Designing an antibody Fv against a Caulobacter chemoreceptor zinc-binding protein

An asparagine sits in a short loop beside the target's helices, with side chains from both chains of the starting antibody gathered around it. The target is a chemoreceptor zinc-binding domain-containing protein from Caulobacter, possibly just one domain of it. All structures and binding effects here are computed rather than measured.

Target sequence: MDLTEEAHAHARIYNELVDAVADKRQVDAAKLRADRQCNTGQWLHGPLQQRWAGNHTYLNCVEAHREFHQAAAEVADLINRGEYAEANRRLRNGNRLSMASSGLTTAFRRIRLALDTVTA

Starting Fv: VH: EVQLVQSGAEVKKPGSSVKVSCKASGYTFSGYAISWVRQAPGQGLEWMGEIIPNNGAAYYAQKFQGRVTITADESTSTAYMELSSLRSEDTAVYYCARADEFGRLFDYWGQGTLVTVSS VL: NFMLTQPHSVSESPGKTVTISCTRSSGSIGNYHVQWYQQRPGSAPTTVIYRNSKRPSGVPDRFSGSIDSSSNSASLTISGLKTEDEADYYCQSYDIFLVISVFGGGTKLTVL

Here is the predicted structure of the unmutated complex.
């Protein structure tokens, strides 16, 4: 798993929400909320879970990943209700989604380091 | 009629600090981030960092971590950039720019402040 | 962190078309937004393209922006070149995960 590429894939979610606010387009909030369905979620809840269940670095990554998807879905719900000014405000730094993005970046860095240590 | 008006040119010695101001008008100051971007003579634009005035959160480019401090005073609608431990390569025009809500487009720029660092 | 790479200079004759590239070093460029700025000597930059392909009010439609996934690059295209288009052009992108904005190195456009 290339966790740098997974961070880029999740950055696309943010930029797609920015586009949706600007263009006043509907978004699939259910898809965004479904954290287990993305490539990262399938990895976390598939092969990694079997070896790392109970590990605190793993569990923190699972929670950080879920939190990002919940924050993104919250913005999508606002967009789908036509609450564009509030959705745009939630996309700024200092709000739930930007904090979740930082948390996920940190979690990816930590789990990458833990995986490298095991293979050494 | 959005305007960003910066403080005047400065001449500084190596090892000193400079603080440049950027007074905003024509919009709700707290609603937009302010970035600082510099340009050395004959060189390109270089992003230094930004501040979000409504909560005072500041973010910095890694190159400037530890030398730059960006602040805002909401009561005067003014952002500040302070760069410490100046070197000759810090000679540049320093711009403030307003970041809009969509993709961090810099839609309005200050006039620029020339900072010259020389012995 | 990531870089945006532009050619140092391009030149073309009045009335012709020029394209300025902006290549992203990491992450698919299609996941991000690219802005383009024009800067004339002694002046602050001004926006000519934002969100990959949108023009601000007052920017002529001979300015266009596009994304090419195969080369991982953005392009600014200026058709019907005028001498007044002679300027430096910068691409820029923001990354919410890194909490940074990055400018390309800039391209000097000369209109001969």
């Amino acid at each position: 798993m290339d966790l740098t590429e997974e961070a880029h894939a999740h950055a696309r979610i943010y930029n797609e929400l920015v586009d949706a606010v600007a263009d006043k387009r509907q978004v699939d909030a259910a898809k965004l909320r479904a954290d287990r369905q993305c490539n990262t979620g399938q990895w976390l809840h598939g092969p990694l879970q079997q070896r790392w269940a109970g590990n605190h670095t793993y569990l923190n990554c699972v929670e950080a990943h879920r939190e990002f998807h919940q924050a993104a879905a919250e913005v999508a719900d606002l967009i789908n209700r036509g609450e564009y000014a509030e959705a745009n405000r939630r996309l700024r730094n200092g709000n739930r989604l930007s904090m979740a993005s930082s948390g996920l970046t940190t979690a990816f860095r930590r789990i990458r380091l833990a995986l490298d240590t095991v293979t050494a | 009629e959005v305007q960003l008006v910066q403080s005047g040119a400065e001449v500084k010695k190596p090892g000193s600090s400079v603080k440049v101001s950027c007074k905003a008008s024509g919009y709700t100051f707290s609603g937009y981030a302010i970035s600082w971007v510099r340009q050395a003579p004959g060189q390109g634009l270089e992003w230094m960092g930004e501040i979000i005035p409504n909560n005072g959160a500041a973010y910095y480019a890694q190159k400037f971590q530890g030398r730059v401090t960006i602040t805002a005073d909401e009561s005067t609608s003014t952002a500040y950039m302070e760069l410490s431990s100046l070197r000759s390569e810090d000679t540049a025009v320093y711009y403030c720019a307003r970041a809009d809500e969509f993709g961090r487009l810099f839609d309005y720029w200050g006039q620029g402040t020339l900072v010259t660092v020389s012995s | 962190n990531f870089m945006l790479t532009q050619p140092h200079s391009v030149s073309e004759s009045p009335g012709k078309t020029v394209t300025i590239s902006c290549t992203r070093s990491s992450g698919s460029i299609g996941n991000y937004h690219v802005q383009w700025y024009q800067q004339r000597p002694g002046s602050a930059p001004t926006t000519v393209i934002y969100r990959n392909s949108k023009r601000p009010s007052g920017v002529p439609d001979r300015f266009s922006g596009s994304i090419d996934s195969s080369s991982n690059s953005a392009s600014l295209t200026i058709s019907g070149l005028k001498t007044e288009d002679e300027a430096d052009y910068y691409c820029q992108s923001y990354d919410i995960f890194l909490v940074i904005s990055v400018f390309g190195g800039g391209t000097k456009l000369t209109v001969l």

Antibody residues carry H: for the heavy chain or L: for the light chain and are numbered sequentially along each. Target residues have no prefix. Each trial is compared with the parent sequence, meaning the best design up to that point.

1. Is binding gained or reduced with H:Glu50→Ile? Reduced, and greatly, according to the prediction. In the parent sequence this CDR-H2 glutamate hydrogen-bonds to the loop asparagine, Asn93. Isoleucine has no polar group to keep that bond, which may be why the variant cannot be placed reliably on the target. The change is dropped.

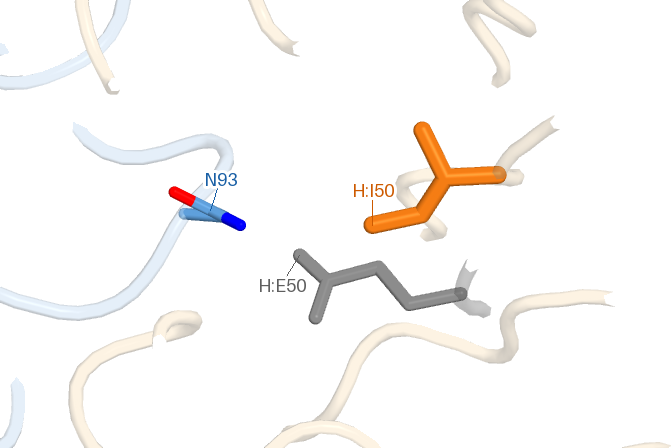
H:Glu50→Ile beside Asn93, with the old side chain gray, the new one orange and the target blue. Dashes in these pictures mark polar contacts in a single prediction; the text follows the consensus of the predictions, so the two can differ.

2. If the parent sequence acquires H:Ile52→Asn + H:Phe102→Glu + L:Asn31→Tyr, which way does binding move? Upward, in the model. H:Asn52 hydrogen-bonds to the backbone of Asn93, where isoleucine only rested against the residue. In CDR-L1, L:Tyr31 trades a hydrogen bond to the His8 backbone for packing against His8, keeping the contacts with Arg12 and Asn15. In CDR-H3, H:Glu102 retains Ala22 but loses Val18, Val21 and Asn88. No single change can take the credit, and all three are carried forward.

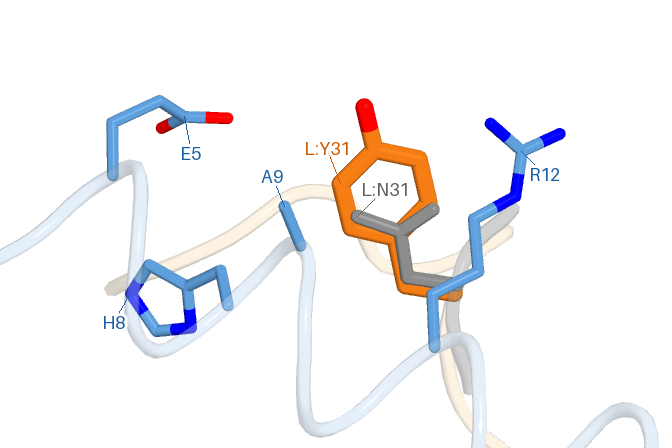
L:Asn31→Tyr with Glu5, His8, Ala9 and Arg12.

3. Is H:Asn52→His + H:Glu101→Leu + L:Tyr94→His worse at binding than the parent sequence? Yes, it is predicted to be far worse. H:His52 touches Asn93 without the backbone bond. H:Leu101 meets Val18, giving up Asn88 and a salt bridge to Arg92, and L:His94 loses both Tyr14 and Asn93. The antibody shifts, and new contacts from H:Glu102 and H:Arg104 come with the loss of three more hydrogen bonds to the Arg92–Gly94 loop. A loosened polar hold on that loop is a likely cause. None of the changes is kept.

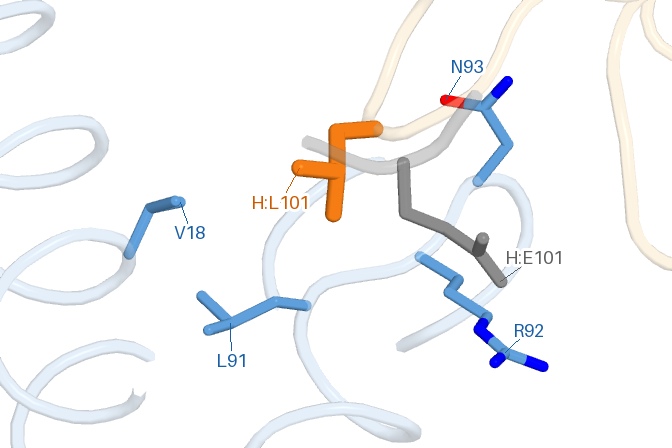
H:Glu101→Leu with Val18, Leu91, Arg92 and Asn93, the old binder laid onto the new pose.

4. Is it true that H:Ala57→Ile + H:Arg104→Phe + L:Tyr31→Asn strengthens binding? No, computed binding gets much weaker. In the parent sequence H:Ala57 grazes Gly94, H:Arg104 lies against Arg92 and hydrogen-bonds to Asn93, and L:Tyr31 covers His8 and Arg12. The variant has no dependable bound structure, and this trial cannot divide the blame. The parent sequence stands.

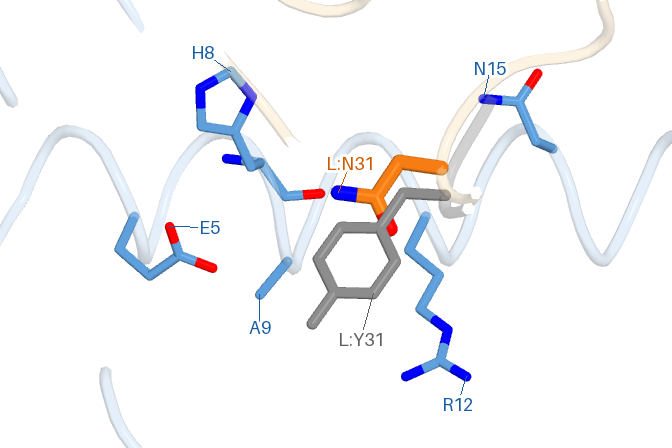
L:Tyr31→Asn with His8, Arg12 and Asn15, the variant laid onto the parent's pose.

5. Should one worry that L:Tyr31→Arg might wreck binding? Yes, binding is predicted to worsen sharply. The ring that rests on His8 and Arg12 is gone, and the model finds no convincing complex. A positive charge beside Arg12 plausibly adds repulsion to the lost packing. Tyrosine stays.

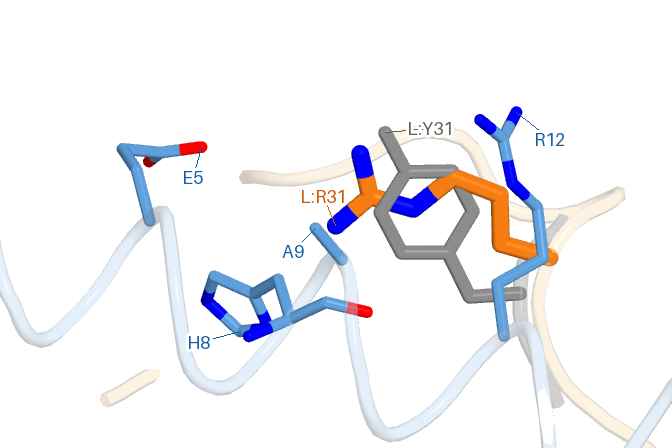
L:Tyr31→Arg with Glu5, His8, Ala9 and Arg12.

6. Does L:Gly27→Asn gain binding or reduce it? It reduces predicted binding. The glycine backbone hydrogen-bonds to His8, whereas asparagine leans on His8 and bonds to Glu5. L:Tyr31, L:Asp95 and L:Leu98 pick up contacts with Glu5 or His8, but L:Ser26 loses its bond to His8 and L:Phe97 leaves Thr105. The original arrangement seems worth more than the added contacts, and glycine stays.

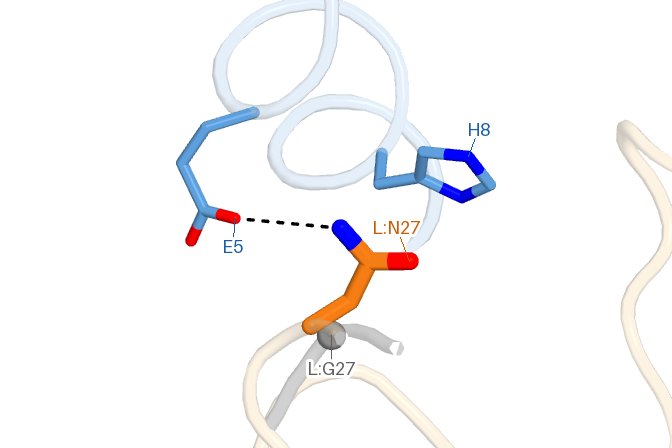
L:Gly27→Asn with Glu5 and His8.

7. Where would binding go with H:Asn54→Arg + H:Arg104→Val + L:Tyr31→Asn? Steeply downward, the model suggests, with no trustworthy placement of the antibody. H:Asn54 has no stable contact to lose. Valine, however, cannot reproduce the bond from H:Arg104 to Asn93, and the ring over His8 and Arg12 is again removed. Any of the three changes could contribute, and all are discarded.

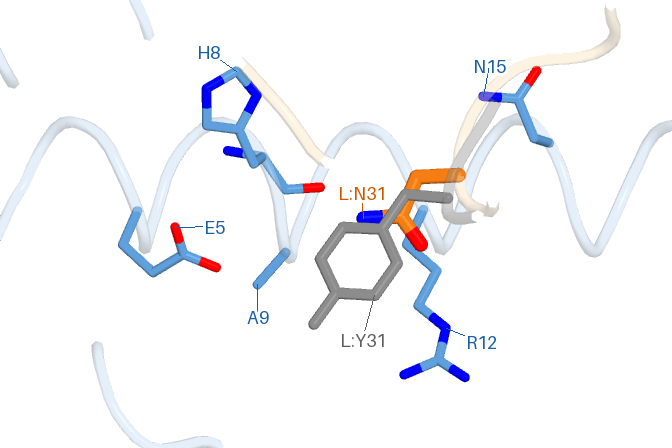
L:Tyr31→Asn near His8, Arg12 and Asn15, with this variant superimposed on the parent's pose.

8. Does H:Arg104→Phe alone bind worse than the parent sequence? Yes, far worse in the prediction. Arginine's contacts with Arg92 and Asn93 give way to a complex too uncertain to interpret. Phenylalanine offers bulk but no side-chain hydrogen bond, and this change by itself could account for trial 4. It is not kept.

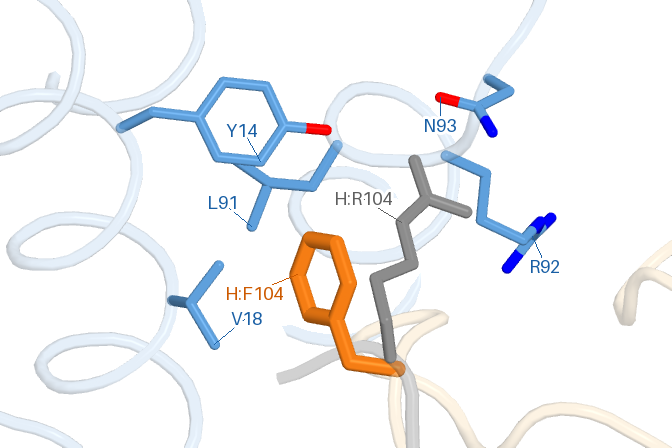
H:Arg104→Phe with Tyr14, Val18, Leu91, Arg92 and Asn93.

9. True or false: H:Arg104→Trp strengthens binding? False; modelled binding is much weaker, again without a reliable structure. Tryptophan can donate a hydrogen bond, but its rigid, neutral ring apparently cannot replace a flexible, charged arginine beside Arg92 and Asn93. Arginine stays.

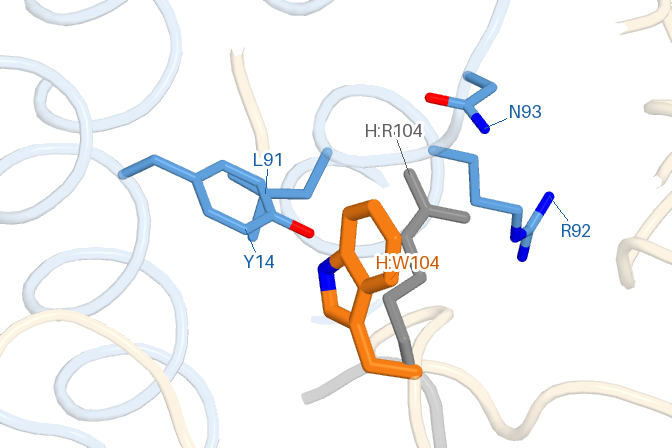
H:Arg104→Trp with Tyr14, Leu91, Arg92 and Asn93, the variant laid onto the parent's pose.

10. Is there reason to fear that L:Arg51→His harms binding? Yes, a large loss is predicted. This CDR-L2 arginine lies against Asp19 and forms salt bridges with Asp19 and Asp23, one helical turn apart. Histidine is shorter and mostly uncharged, so it probably cannot serve the acidic pair. No credible bound arrangement emerges, and the change is dropped.

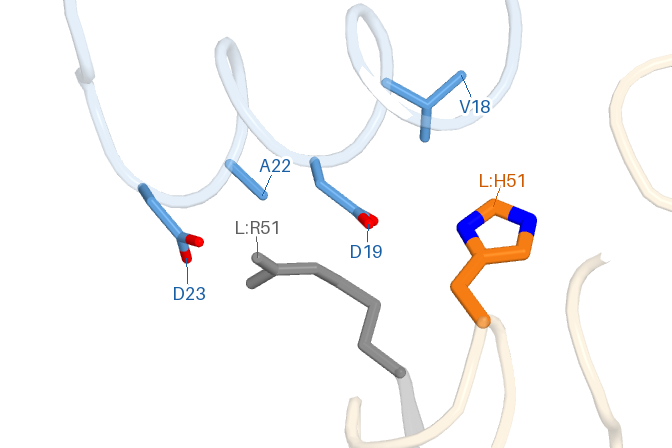
L:Arg51→His with Val18, Asp19, Ala22 and Asp23.

11. Is binding gained or reduced with H:Glu102→Phe? Gained, by the model's estimate. Glutamate touches only Ala22, while the restored phenylalanine also reaches Val18, Val21 and Asn88. This largely nonpolar patch appears to suit a ring better than a carboxylate. The change is carried forward, although L:Phe97 loses Thr105. The result suggests that trial 2 owes its gain to one or both of its other changes.

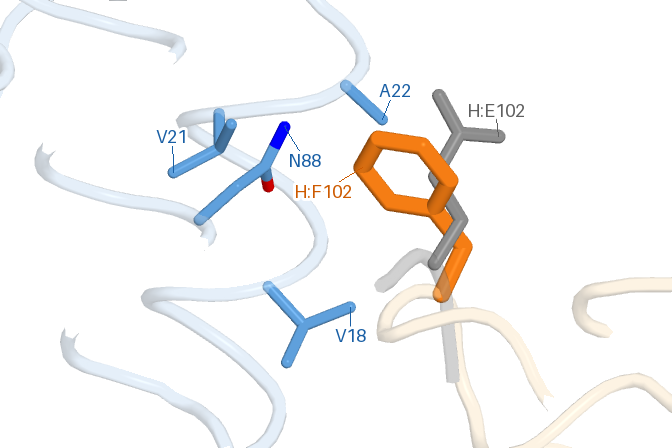
H:Glu102→Phe with Val18, Val21, Ala22 and Asn88.

12. If the parent sequence takes on H:Gly31→Trp, which way does binding move? Probably nowhere; the prediction stays about flat. This CDR-H1 position hydrogen-bonds to Arg92 through its backbone with either residue. The large ring adds no lasting contact of its own, though L:Phe97 regains Thr105. Glycine is retained.

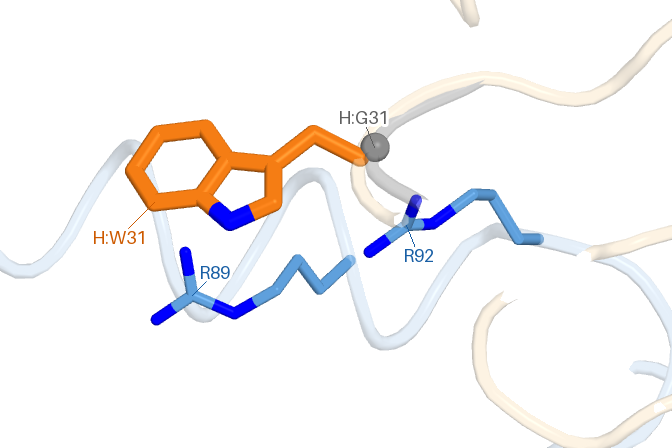
H:Gly31→Trp with Arg89 and Arg92.

13. Is the L:Tyr94→Val variant a poorer binder than the parent sequence? Yes, it is expected to be much poorer. The CDR-L3 tyrosine rests against Tyr14 and hydrogen-bonds to Asn93, and the short, nonpolar valine does neither. The antibody shifts, gaining packing at Leu91, Ala9 and His8 while H:Gly31, H:Glu50 and H:Asn52 lose their bonds to the loop. Together with trial 3, this suggests the tyrosine helps set the antibody's orientation. It stays.

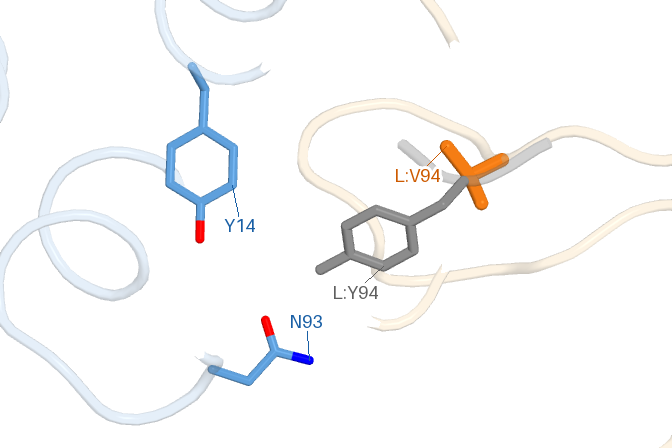
L:Tyr94→Val with Tyr14 and Asn93.

14. Is it true that L:Val99→Lys strengthens binding? Yes, predicted binding improves greatly. Valine only brushes Asn93 and Ser102, whereas lysine hydrogen-bonds to Ser101, Ser102 and the backbone of Ser98. Its length and terminal amine seem well matched to this serine-rich helix face. Elsewhere L:Tyr31 gains Ala9, and H:Asn55 loses a bond to the Gly94 backbone. Lysine is carried forward.

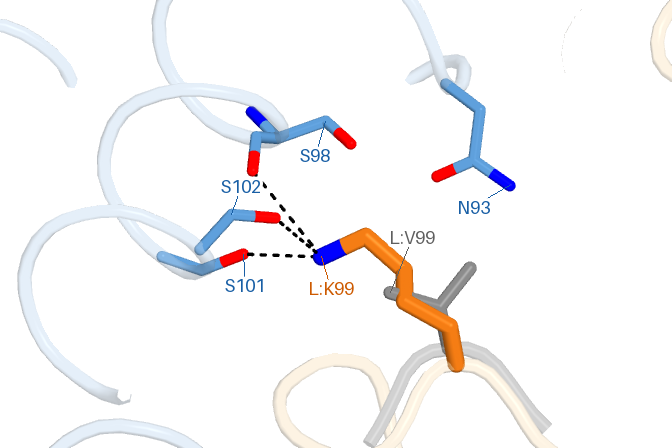
L:Val99→Lys with Asn93, Ser98, Ser101 and Ser102.

15. Should one worry about H:Asn52→Asp + H:Asn54→Gly + L:Tyr32→Thr? Yes, binding is predicted to fall a long way. H:Asn52 by now only skims Asn93, and aspartate gains a salt bridge to Arg92. Position H:54 makes no stable contact either way. L:Tyr32 bonds to His8 and covers Ala11, but threonine merely grazes Asn15. L:Ser26 and L:Gly27 also lose their bonds to His8, and L:Tyr31 leaves Ala9, while L:Lys99 adds a bond to Ser98. The losses around His8 may outweigh the gains, though no change is tested alone. All three are dropped.

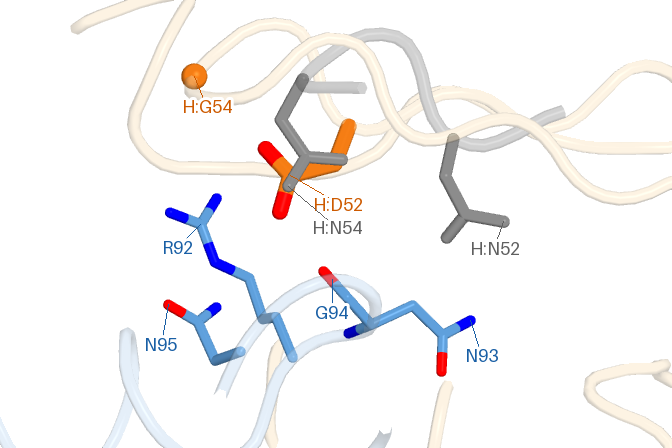
H:Asn52→Asp + H:Asn54→Gly with Arg92, Asn93, Gly94 and Asn95.

The best design overall carries H:Ile52→Asn + L:Asn31→Tyr + L:Val99→Lys. It is predicted to bind far better than the starting Fv, with a confidently modelled interface.

Final Fv: VH: EVQLVQSGAEVKKPGSSVKVSCKASGYTFSGYAISWVRQAPGQGLEWMGEINPNNGAAYYAQKFQGRVTITADESTSTAYMELSSLRSEDTAVYYCARADEFGRLFDYWGQGTLVTVSS VL: NFMLTQPHSVSESPGKTVTISCTRSSGSIGYYHVQWYQQRPGSAPTTVIYRNSKRPSGVPDRFSGSIDSSSNSASLTISGLKTEDEADYYCQSYDIFLKISVFGGGTKLTVL

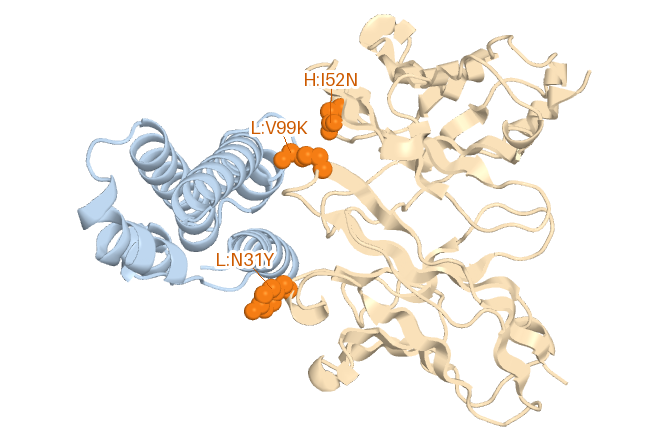
The final complex, with the target pale blue, the binder pale orange and side chains that differ from the start as orange spheres.

What does this target want from a binder? Around the Asn93 loop, the predictions favor polar partners: H:Glu50 for Asn93, the H:Gly31 backbone for Arg92 and H:Glu101 for nearby Asn88. They also favor keeping H:Arg104, which bonds to Tyr14 in the final model, and L:Tyr94, although the final contacts do not explain its importance.

Along the helices, they favor long, positive side chains at L:Arg51 for the two aspartates and at L:Lys99 for the serines, with L:His33 also bonding to Asp19. Nonpolar packing comes from H:Phe102 on Val18 and Ala22, and from L:Ile96 and L:Phe97 around Ala11, Tyr14, Phe68 and Leu104. His8 is held by L:Ser26, L:Gly27, L:Tyr31 and L:Tyr32.

The predictions argue against nonpolar replacements for the side chains that hydrogen-bond to Asn93, an acid at H:102, arginine at L:31, histidine at L:51, and changes that buy new contacts at the cost of the existing bonds to His8.